The target is 2-amino-4-hydroxy-6-hydroxymethyldihydropteridine diphosphokinase from Actinomycetota, an enzyme of folate biosynthesis.

Target sequence: MKAIVALGSNLGDRFDYLQKALTEINEISDTEVLDISSVYETLPVGGPEQGNYLNAVISVKTDFSAEEFLLKLLLIELNLGRERTTNWGPRTIDLDLIWFDNQKIDSENLTLPHPRAHERCFVIKPWSEIDTEATLNGKKIKDLLQDLDCSGINLFPSKLVKV

The site centers on a target helix whose Leu71, Leu74, Leu75 and Leu78 form a hydrophobic strip, flanked by charged residues such as Glu68, Lys72 and Arg82. The binder is an 87-residue helical miniprotein.

Starting binder: SEEVREAVETIAELVEEVRRLMRLAKELRREGGEEARRLAREAEEQIDRLVREILEIGKKYGIPLKEFMGETKPEIFGEKYRRFLER

Folding the sequences together gives this model.
């Protein structure tokens, strides 16, 4: 089964957290990272004092169900955010399951496709890089991208690698 | 209810066991060698069984796993759960 996962970090060494998360995802049993987007930096709207996100999108092949895979992503988030000693820390990585094998799911813990992905340039723009024929709720990703305001999103020079 | 409280506590224990197994599997794969890879696979298979158990318990009792899995200290976990019930 194929999954689309969005990665985000706005705290600490943001690129390092994206790379660690990608590596952890690729190490999930019966799972392989397929395509990896460019990394984008999202500038804050209205001010320079807010933290900027780094964002990327990946495609993943997995034998797990959507709910099993979601839980594995949540555990990765927990472990990367909890590697700080002594204290509960804020989370340093966000992993969002965007799309899973064209399934529609609406449960307590999972709504697929992700209900807000279609309005998020930091998801749609990197997703369009890795799958030109992708559709979301019957619309092509490239068409969704044309209608989005991506002026606050810039290419980040470092690239994620499958390790 | 008492059943829901017990289910939340069980989920917290299972999450901590999964985290221990994830660390163990990672360490074993870094060591390398045939025996370490075999033990890592066993740990990963146990992780998968526990993940399914967590999902089943959460579904049975309507527990919002995403809101609760980020918290592993029992006193704080219990407080988040009490506030959830009061909503």
């Amino acid at each position: 089964m194929k999954a689309i996962v969005a990665l985000g970090s706005n705290l600490g060494d943001r690129f390092d957290y994206l790379q660690k998360a990608l590596t952890e995802i690729n190490e999930i049993s019966d799972t392989e990272v397929l395509d990896i987007s460019s990394v984008y930096e999202t500038l804050p709207v209205g001010g320079p004092e807010q933290g900027n996100y780094l964002n990327a999108v990946i495609s993943v092949k997995t034998d797990f169900s959507a709910e099993e895979f979601l839980l594995k992503l949540l555990l990765i988030e927990l472990n990367l955010g909890r590697e700080r000693t002594t204290n509960w820390g804020p989370r340093t990585i966000d992993l969002d399951l965007i799309w899973f094998d064209n399934q529609k799911i609406d449960s307590e813990n999972l709504t697929l496709p992700h209900p807000r992905a279609h309005e998020r340039c930091f998801v749609i723009k990197p997703w369009s890089e890795i799958d030109t024929e992708a559709t979301l709720n019957g619309k092509k990703i490239k068409d969704l991208l044309q209608d989005l305001d991506c002026s606050g999103i810039n290419l980040f020079p470092s690239k994620l690698v499958k390790v | 209810s008492e059943e829901v409280r017990e289910a939340v506590e069980t989920i917290a224990e299972l999450v901590e066991e999964v985290r221990r197994l994830m660390r163990l599997a990672k360490e074993l794969r870094r060591e390398g060698g045939e025996e370490a890879r075999r033990l890592a696979r066993e740990a990963e298979e146990q992780i998968d069984r526990l993940v399914r158990e967590i999902l089943e318990i959460g579904k049975k009792y309507g527990i919002p796993l995403k809101e609760f899995m980020g918290e592993t200290k029992p006193e704080i976990f219990g407080e988040k759960y009490r506030r959830f019930l009061e909503r």

Every structure and binding outcome here is a computational prediction, not a measurement. Each mutant is made from, and compared with, the working design, meaning the best binder so far.

## Mutant 1: position 48

The aspartate 48 to glutamate variant is predicted to leave the binder far less able to bind. Asp48, in the binder's second helix, rests against target Phe64 and forms a salt bridge with Lys72. The mutant cannot be placed reliably. Since the charge is unchanged, the extra methylene probably spoils a close fit.

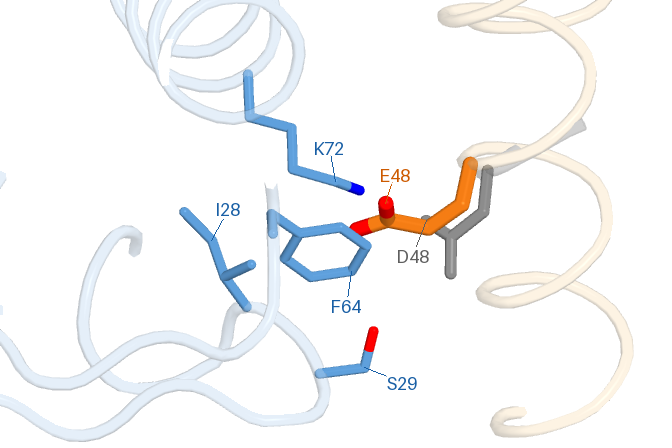
Aspartate 48 to glutamate near target Ser29, Phe64 and Lys72, with the old side chain gray, the new one orange and target residues blue. Here and below, any dashes link polar atoms that lie close in one sampled model; a bond that most other predictions lack is treated as absent in the text.

## Mutant 2: position 84

The phenylalanine 84 to lysine variant is a stronger predicted binder and becomes the working design. Neither side chain at this loop position holds a target contact, so any explanation is indirect. The binder shifts, taking its Arg19 away from target Arg82, which may relieve repulsion.

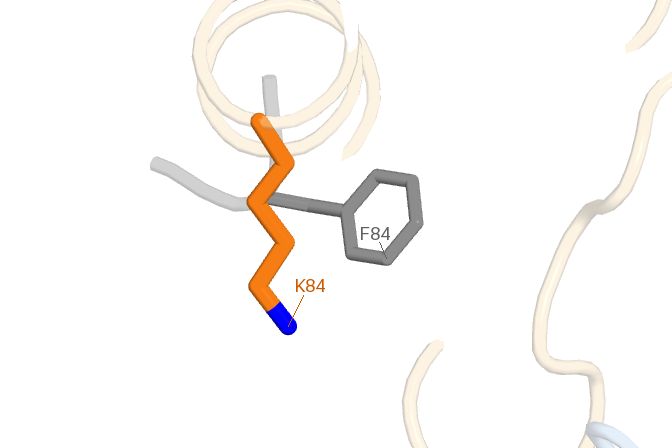
Phenylalanine 84 to lysine, with no target residue close enough to draw.

## Mutant 3: positions 51, 63 and 66

With valine 51 to leucine, isoleucine 63 to leucine and lysine 66 to tyrosine, affinity will probably fall sharply. Binder Val51 sits against target Glu68 and Leu71, while Ile63 and Lys66 only graze target Asn109. No trustworthy complex emerges. Crowding at 51 is plausible, but the three effects cannot be separated here.

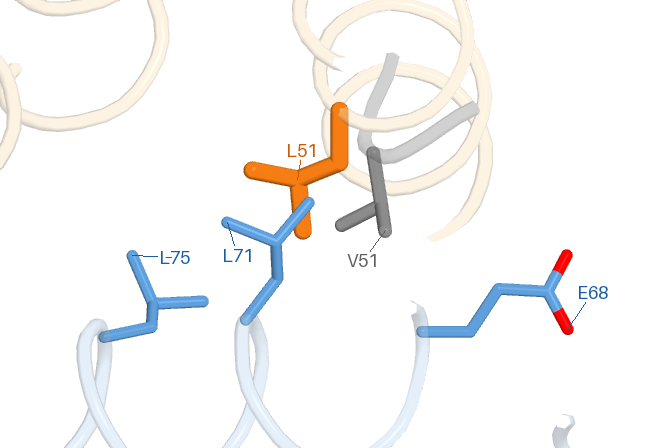
Valine 51 to leucine beside target Glu68, Leu71 and Leu75.

## Mutant 4: position 72

Introducing threonine 72 to glutamine produces no net change in predicted binding, so threonine stays. In the binder's third helix, Thr72 leans on target Trp88, which glutamine only brushes after the binder shifts. That contact seems to matter little.

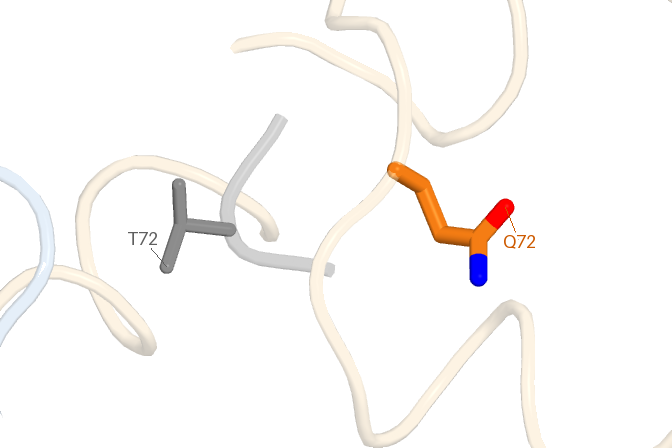
Threonine 72 to glutamine, with no target residue within drawing range.

## Mutant 5: positions 19, 62 and 65

Swapping in arginine 19 to tyrosine, glycine 62 to proline and leucine 65 to phenylalanine severely impairs modelled binding. Binder Tyr19 adds contacts with target Leu75 and Arg82 but lacks arginine's hydrogen bond to Asn79. Pro62 loses a faint touch on target Glu108, and Phe65 keeps the hold on Asn109. Meanwhile binder Val18 and Met22 leave target Leu75, suggesting that the added bulk displaces useful packing.

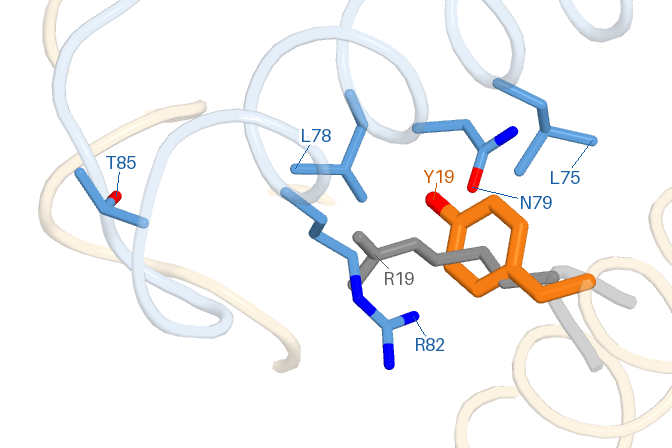
Arginine 19 to tyrosine among target Leu75, Leu78, Asn79 and Arg82.

## Mutant 6: position 63

The isoleucine 63 to leucine variant is thought to leave the binder less able to bind. This loop residue goes from grazing target Asn109 to making a backbone hydrogen bond with it, but the accompanying shift returns binder Arg19 to the vicinity of target Arg82. Isoleucine's branched shape may help set the loop's position.

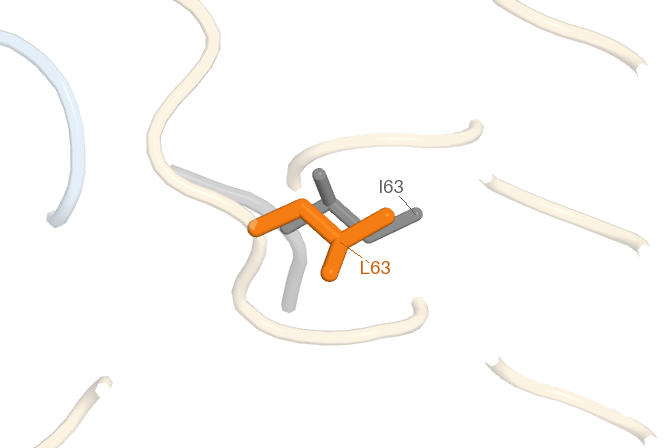
Isoleucine 63 to leucine, with no target residue near enough to show.

## Mutant 7: positions 18, 64 and 71

The variant combining valine 18 to phenylalanine, proline 64 to arginine and glutamate 71 to aspartate is a much weaker predicted binder. Beforehand, binder Val18 meets target Leu75, Pro64 meets Glu108, and Glu71 skims Trp88. Afterward there is no dependable binding arrangement. A ring may be too large at 18, though any of the three could contribute.

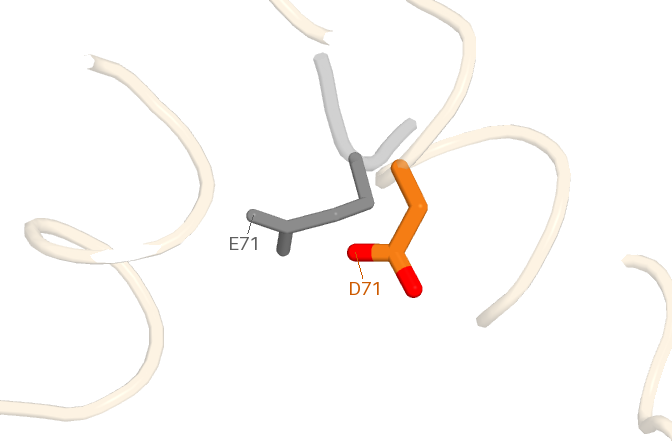
Glutamate 71 to aspartate, with no target residue close enough to draw.

## Mutant 8: position 63

With isoleucine 63 to lysine, affinity will probably drop steeply. Lysine, like isoleucine, only skims target Asn109, yet the binder moves and its Met69 leaves target Leu75. New salt bridges to target Glu67 and Asp96 evidently do not compensate. Again, Ile63 appears to have a structural role.

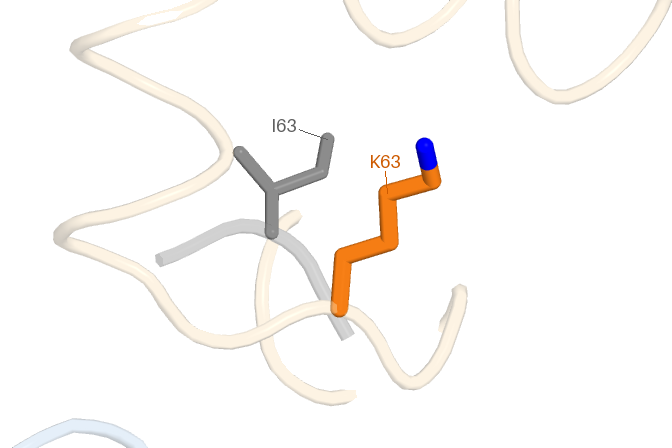
Isoleucine 63 to lysine, shown without target residues because none is close.

## Mutant 9: position 22

Introducing methionine 22 to leucine produces a large predicted loss in binding. From the binder's first helix, Met22 lies against target Leu75 and Ile76, whereas leucine makes only glancing contact with Leu75 and Asn79. Both are hydrophobic, so methionine's longer, unbranched reach is the likely difference.

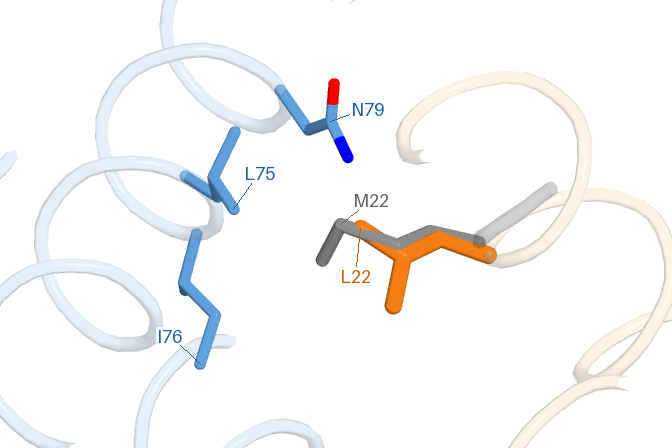
Methionine 22 to leucine facing target Leu75, Ile76 and Asn79.

## Mutant 10: position 44

Swapping in glutamate 44 to aspartate boosts predicted binding, and this becomes the working design. Glu44, in the binder's second helix, only brushes target Glu27 and Ser29, while aspartate settles against Ser29. The shorter side chain may fit better and keep its negative charge farther from target Glu27.

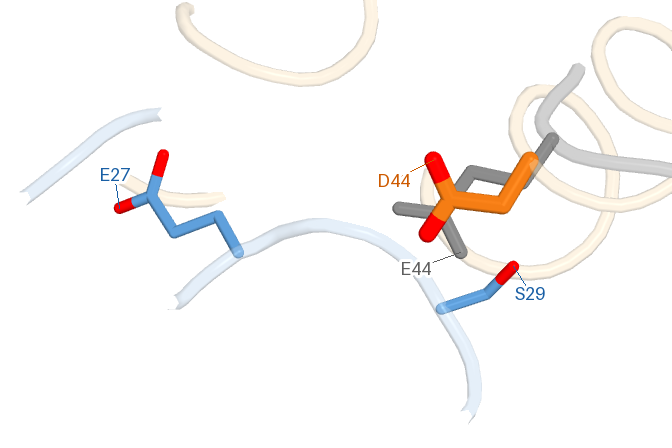
Glutamate 44 to aspartate beside target Glu27 and Ser29.

## Mutant 11: positions 18, 69 and 73

The variant with valine 18 to phenylalanine, methionine 69 to valine and lysine 73 to methionine is thought to be far less able to bind. Binder Phe18 and Val69 retain contact with target Leu75 and Leu74 respectively, and position 73 still has no steady partner. However, binder Met22 loses target Leu75 and Ile76, perhaps pushed off by the neighboring ring.

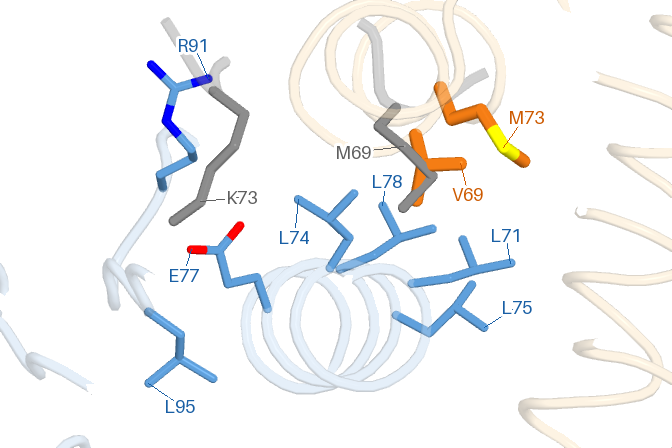
Methionine 69 to valine and lysine 73 to methionine near target Leu71, Leu74, Leu75 and Leu78.

## Mutant 12: positions 55, 72 and 86

The variant with leucine 55 to phenylalanine, threonine 72 to glutamate and glutamate 86 to aspartate is a far weaker predicted binder. Binder Phe55 keeps target Glu67 and Glu68 but loses Leu71, and Glu72 gives up a slight touch on target Arg91. Binder Asp86 gains a salt bridge to target Arg116, which apparently cannot offset the disturbed central packing.

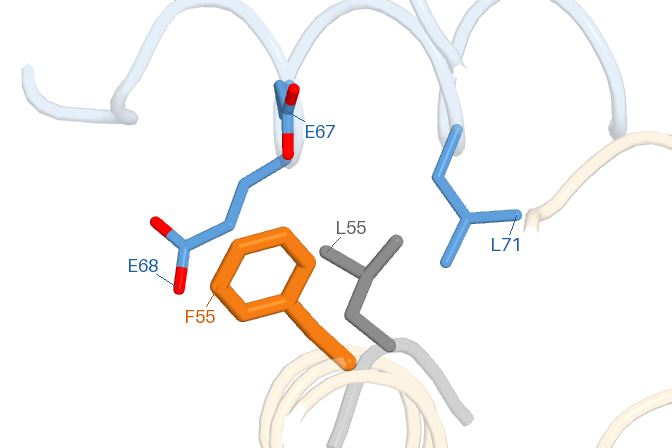
Leucine 55 to phenylalanine against target Glu67, Glu68 and Leu71.

## Mutant 13: position 73

With lysine 73 to leucine, affinity will probably decrease. This loop lysine has no steady partner, and leucine only just reaches target Leu78 and Trp88. Binder Arg19 also loses its hydrogen bond to the target Leu78 backbone, so the marginal new contacts may not repay the shift.

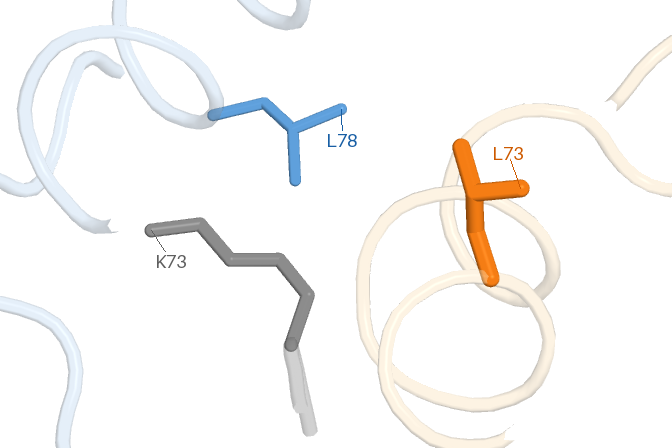
Lysine 73 to leucine near target Leu78.

## Mutant 14: position 55

Introducing leucine 55 to methionine produces a predicted loss in binding. Methionine retains target Glu67 and Leu71 but loses Glu68, as does nearby binder Val51. Leucine's compact branching seems to fill this spot better than either a flexible chain or a ring.

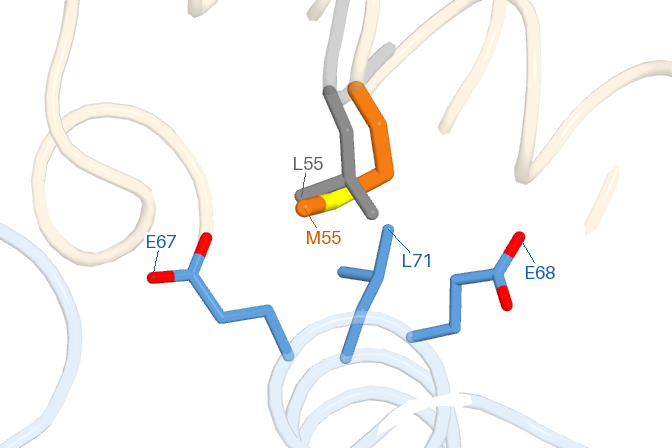
Leucine 55 to methionine beside target Glu67, Glu68 and Leu71.

## Mutant 15: positions 19, 58 and 73

Swapping in arginine 19 to leucine, glycine 58 to leucine and lysine 73 to tyrosine boosts modelled binding, and all three enter the working design. Binder Leu19 gives up arginine's hydrogen bonds but still rests on target Leu78 and Asn79. Tyr73 and binder Ile76 now also cover target Leu78, a plausible hydrophobic gain. Position 58 has no steady contact either way, though leucine may stabilize its helix. No single substitution can be credited.

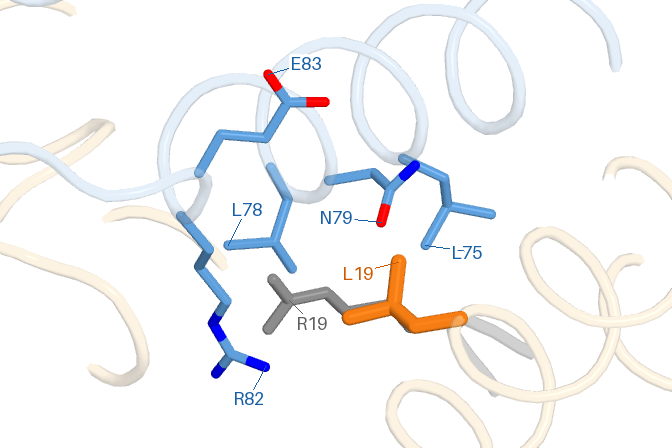
Arginine 19 to leucine among target Leu75, Leu78, Asn79 and Arg82.

## Mutant 16: position 64

The proline 64 to glycine variant is thought to leave the binder just as able to bind, and proline is retained. Its ring rests on target Glu108, whereas glycine merely grazes Glu108 and Asn109. This loop contact appears dispensable.

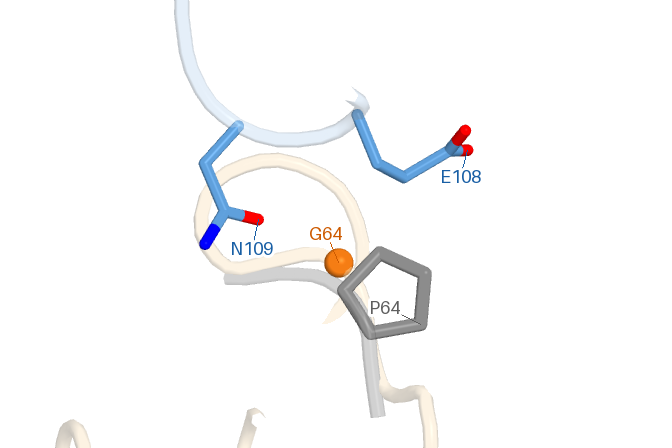
Proline 64 to glycine near target Glu108 and Asn109.

## Mutant 17: position 19

The leucine 19 to methionine variant is an equivalent predicted binder, so leucine stays. Methionine keeps target Leu78 and trades Asn79 for Arg82. Either nonaromatic hydrophobic side chain seems adequate here.

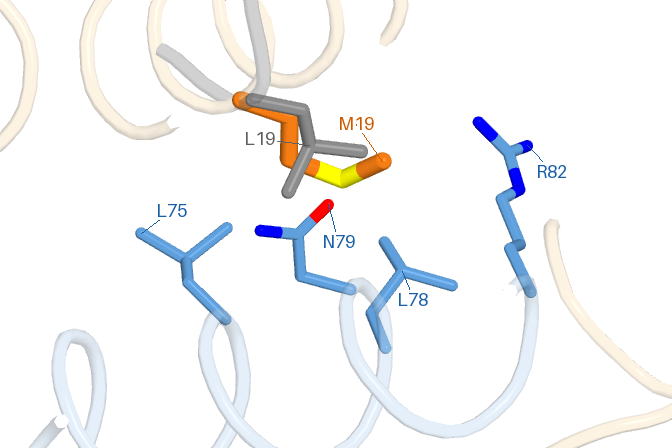
Leucine 19 to methionine near target Leu78, Asn79 and Arg82.

## Mutant 18: positions 19, 84 and 85

With leucine 19 to phenylalanine, lysine 84 to phenylalanine and leucine 85 to proline, affinity will probably decrease. Binder Phe19 spreads onto target Leu75 and Arg82, while binder Val18 and Met22 lose Leu75, echoing the tyrosine mutant. Positions 84 and 85 make no steady contacts, but undoing the earlier gain at 84 could also contribute.

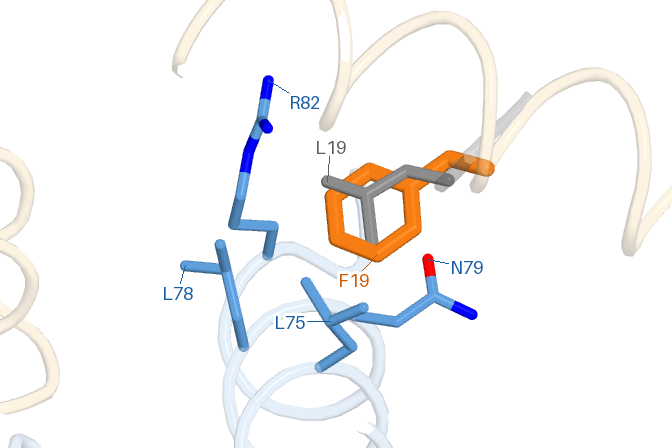
Leucine 19 to phenylalanine among target Leu75, Leu78, Asn79 and Arg82.

## The resulting design

The best design is mutant 15, carrying Leu19, Asp44, Leu58, Tyr73 and Lys84. It is predicted to bind far better than the starting binder, with a confidently modelled interface.

Final binder: SEEVREAVETIAELVEEVLRLMRLAKELRREGGEEARRLAREADEQIDRLVREILEILKKYGIPLKEFMGETYPEIFGEKYRRKLER

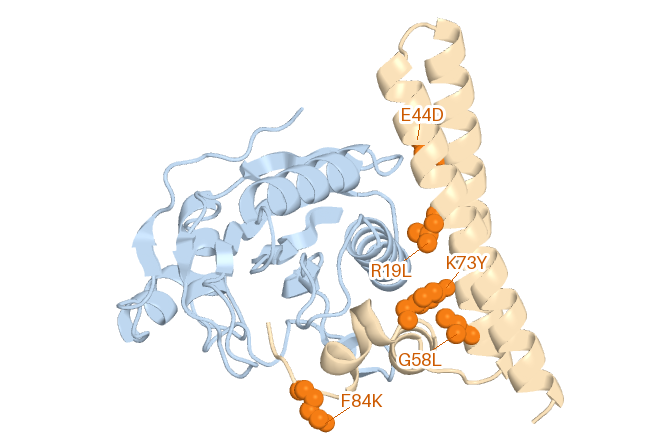
The final complex, with the target pale blue, the binder pale orange and side chains that differ from the start as orange spheres.

The predictions favor close hydrophobic coverage of the target's leucine strip. Binder Val51, Ile54 and Leu55 cover Leu71, while Leu65 and Met69 meet Leu74. Binder Val15, Val18 and Met22 cover Leu75, and Leu19, Tyr73, Ile76 and Phe77 surround Leu78. Shape matters, with methionine preferred at 22, leucine at 55, and either acceptable at 19.

Around the edge, the models favor short acidic side chains at binder positions 44 and 48, the latter paired with target Lys72. Further salt bridges join binder Glu16 to target Arg82, Lys26 to Glu24, and Lys80 to Glu77 and Asp96. Binder Ile63 and Lys84 are worth keeping despite little direct contact.

The predictions discourage aromatic rings at binder positions 18, 19 and 55, although these appear only in combined substitutions. Above all, they disfavor gaining peripheral contacts at the cost of packing on target Leu71 and Leu75.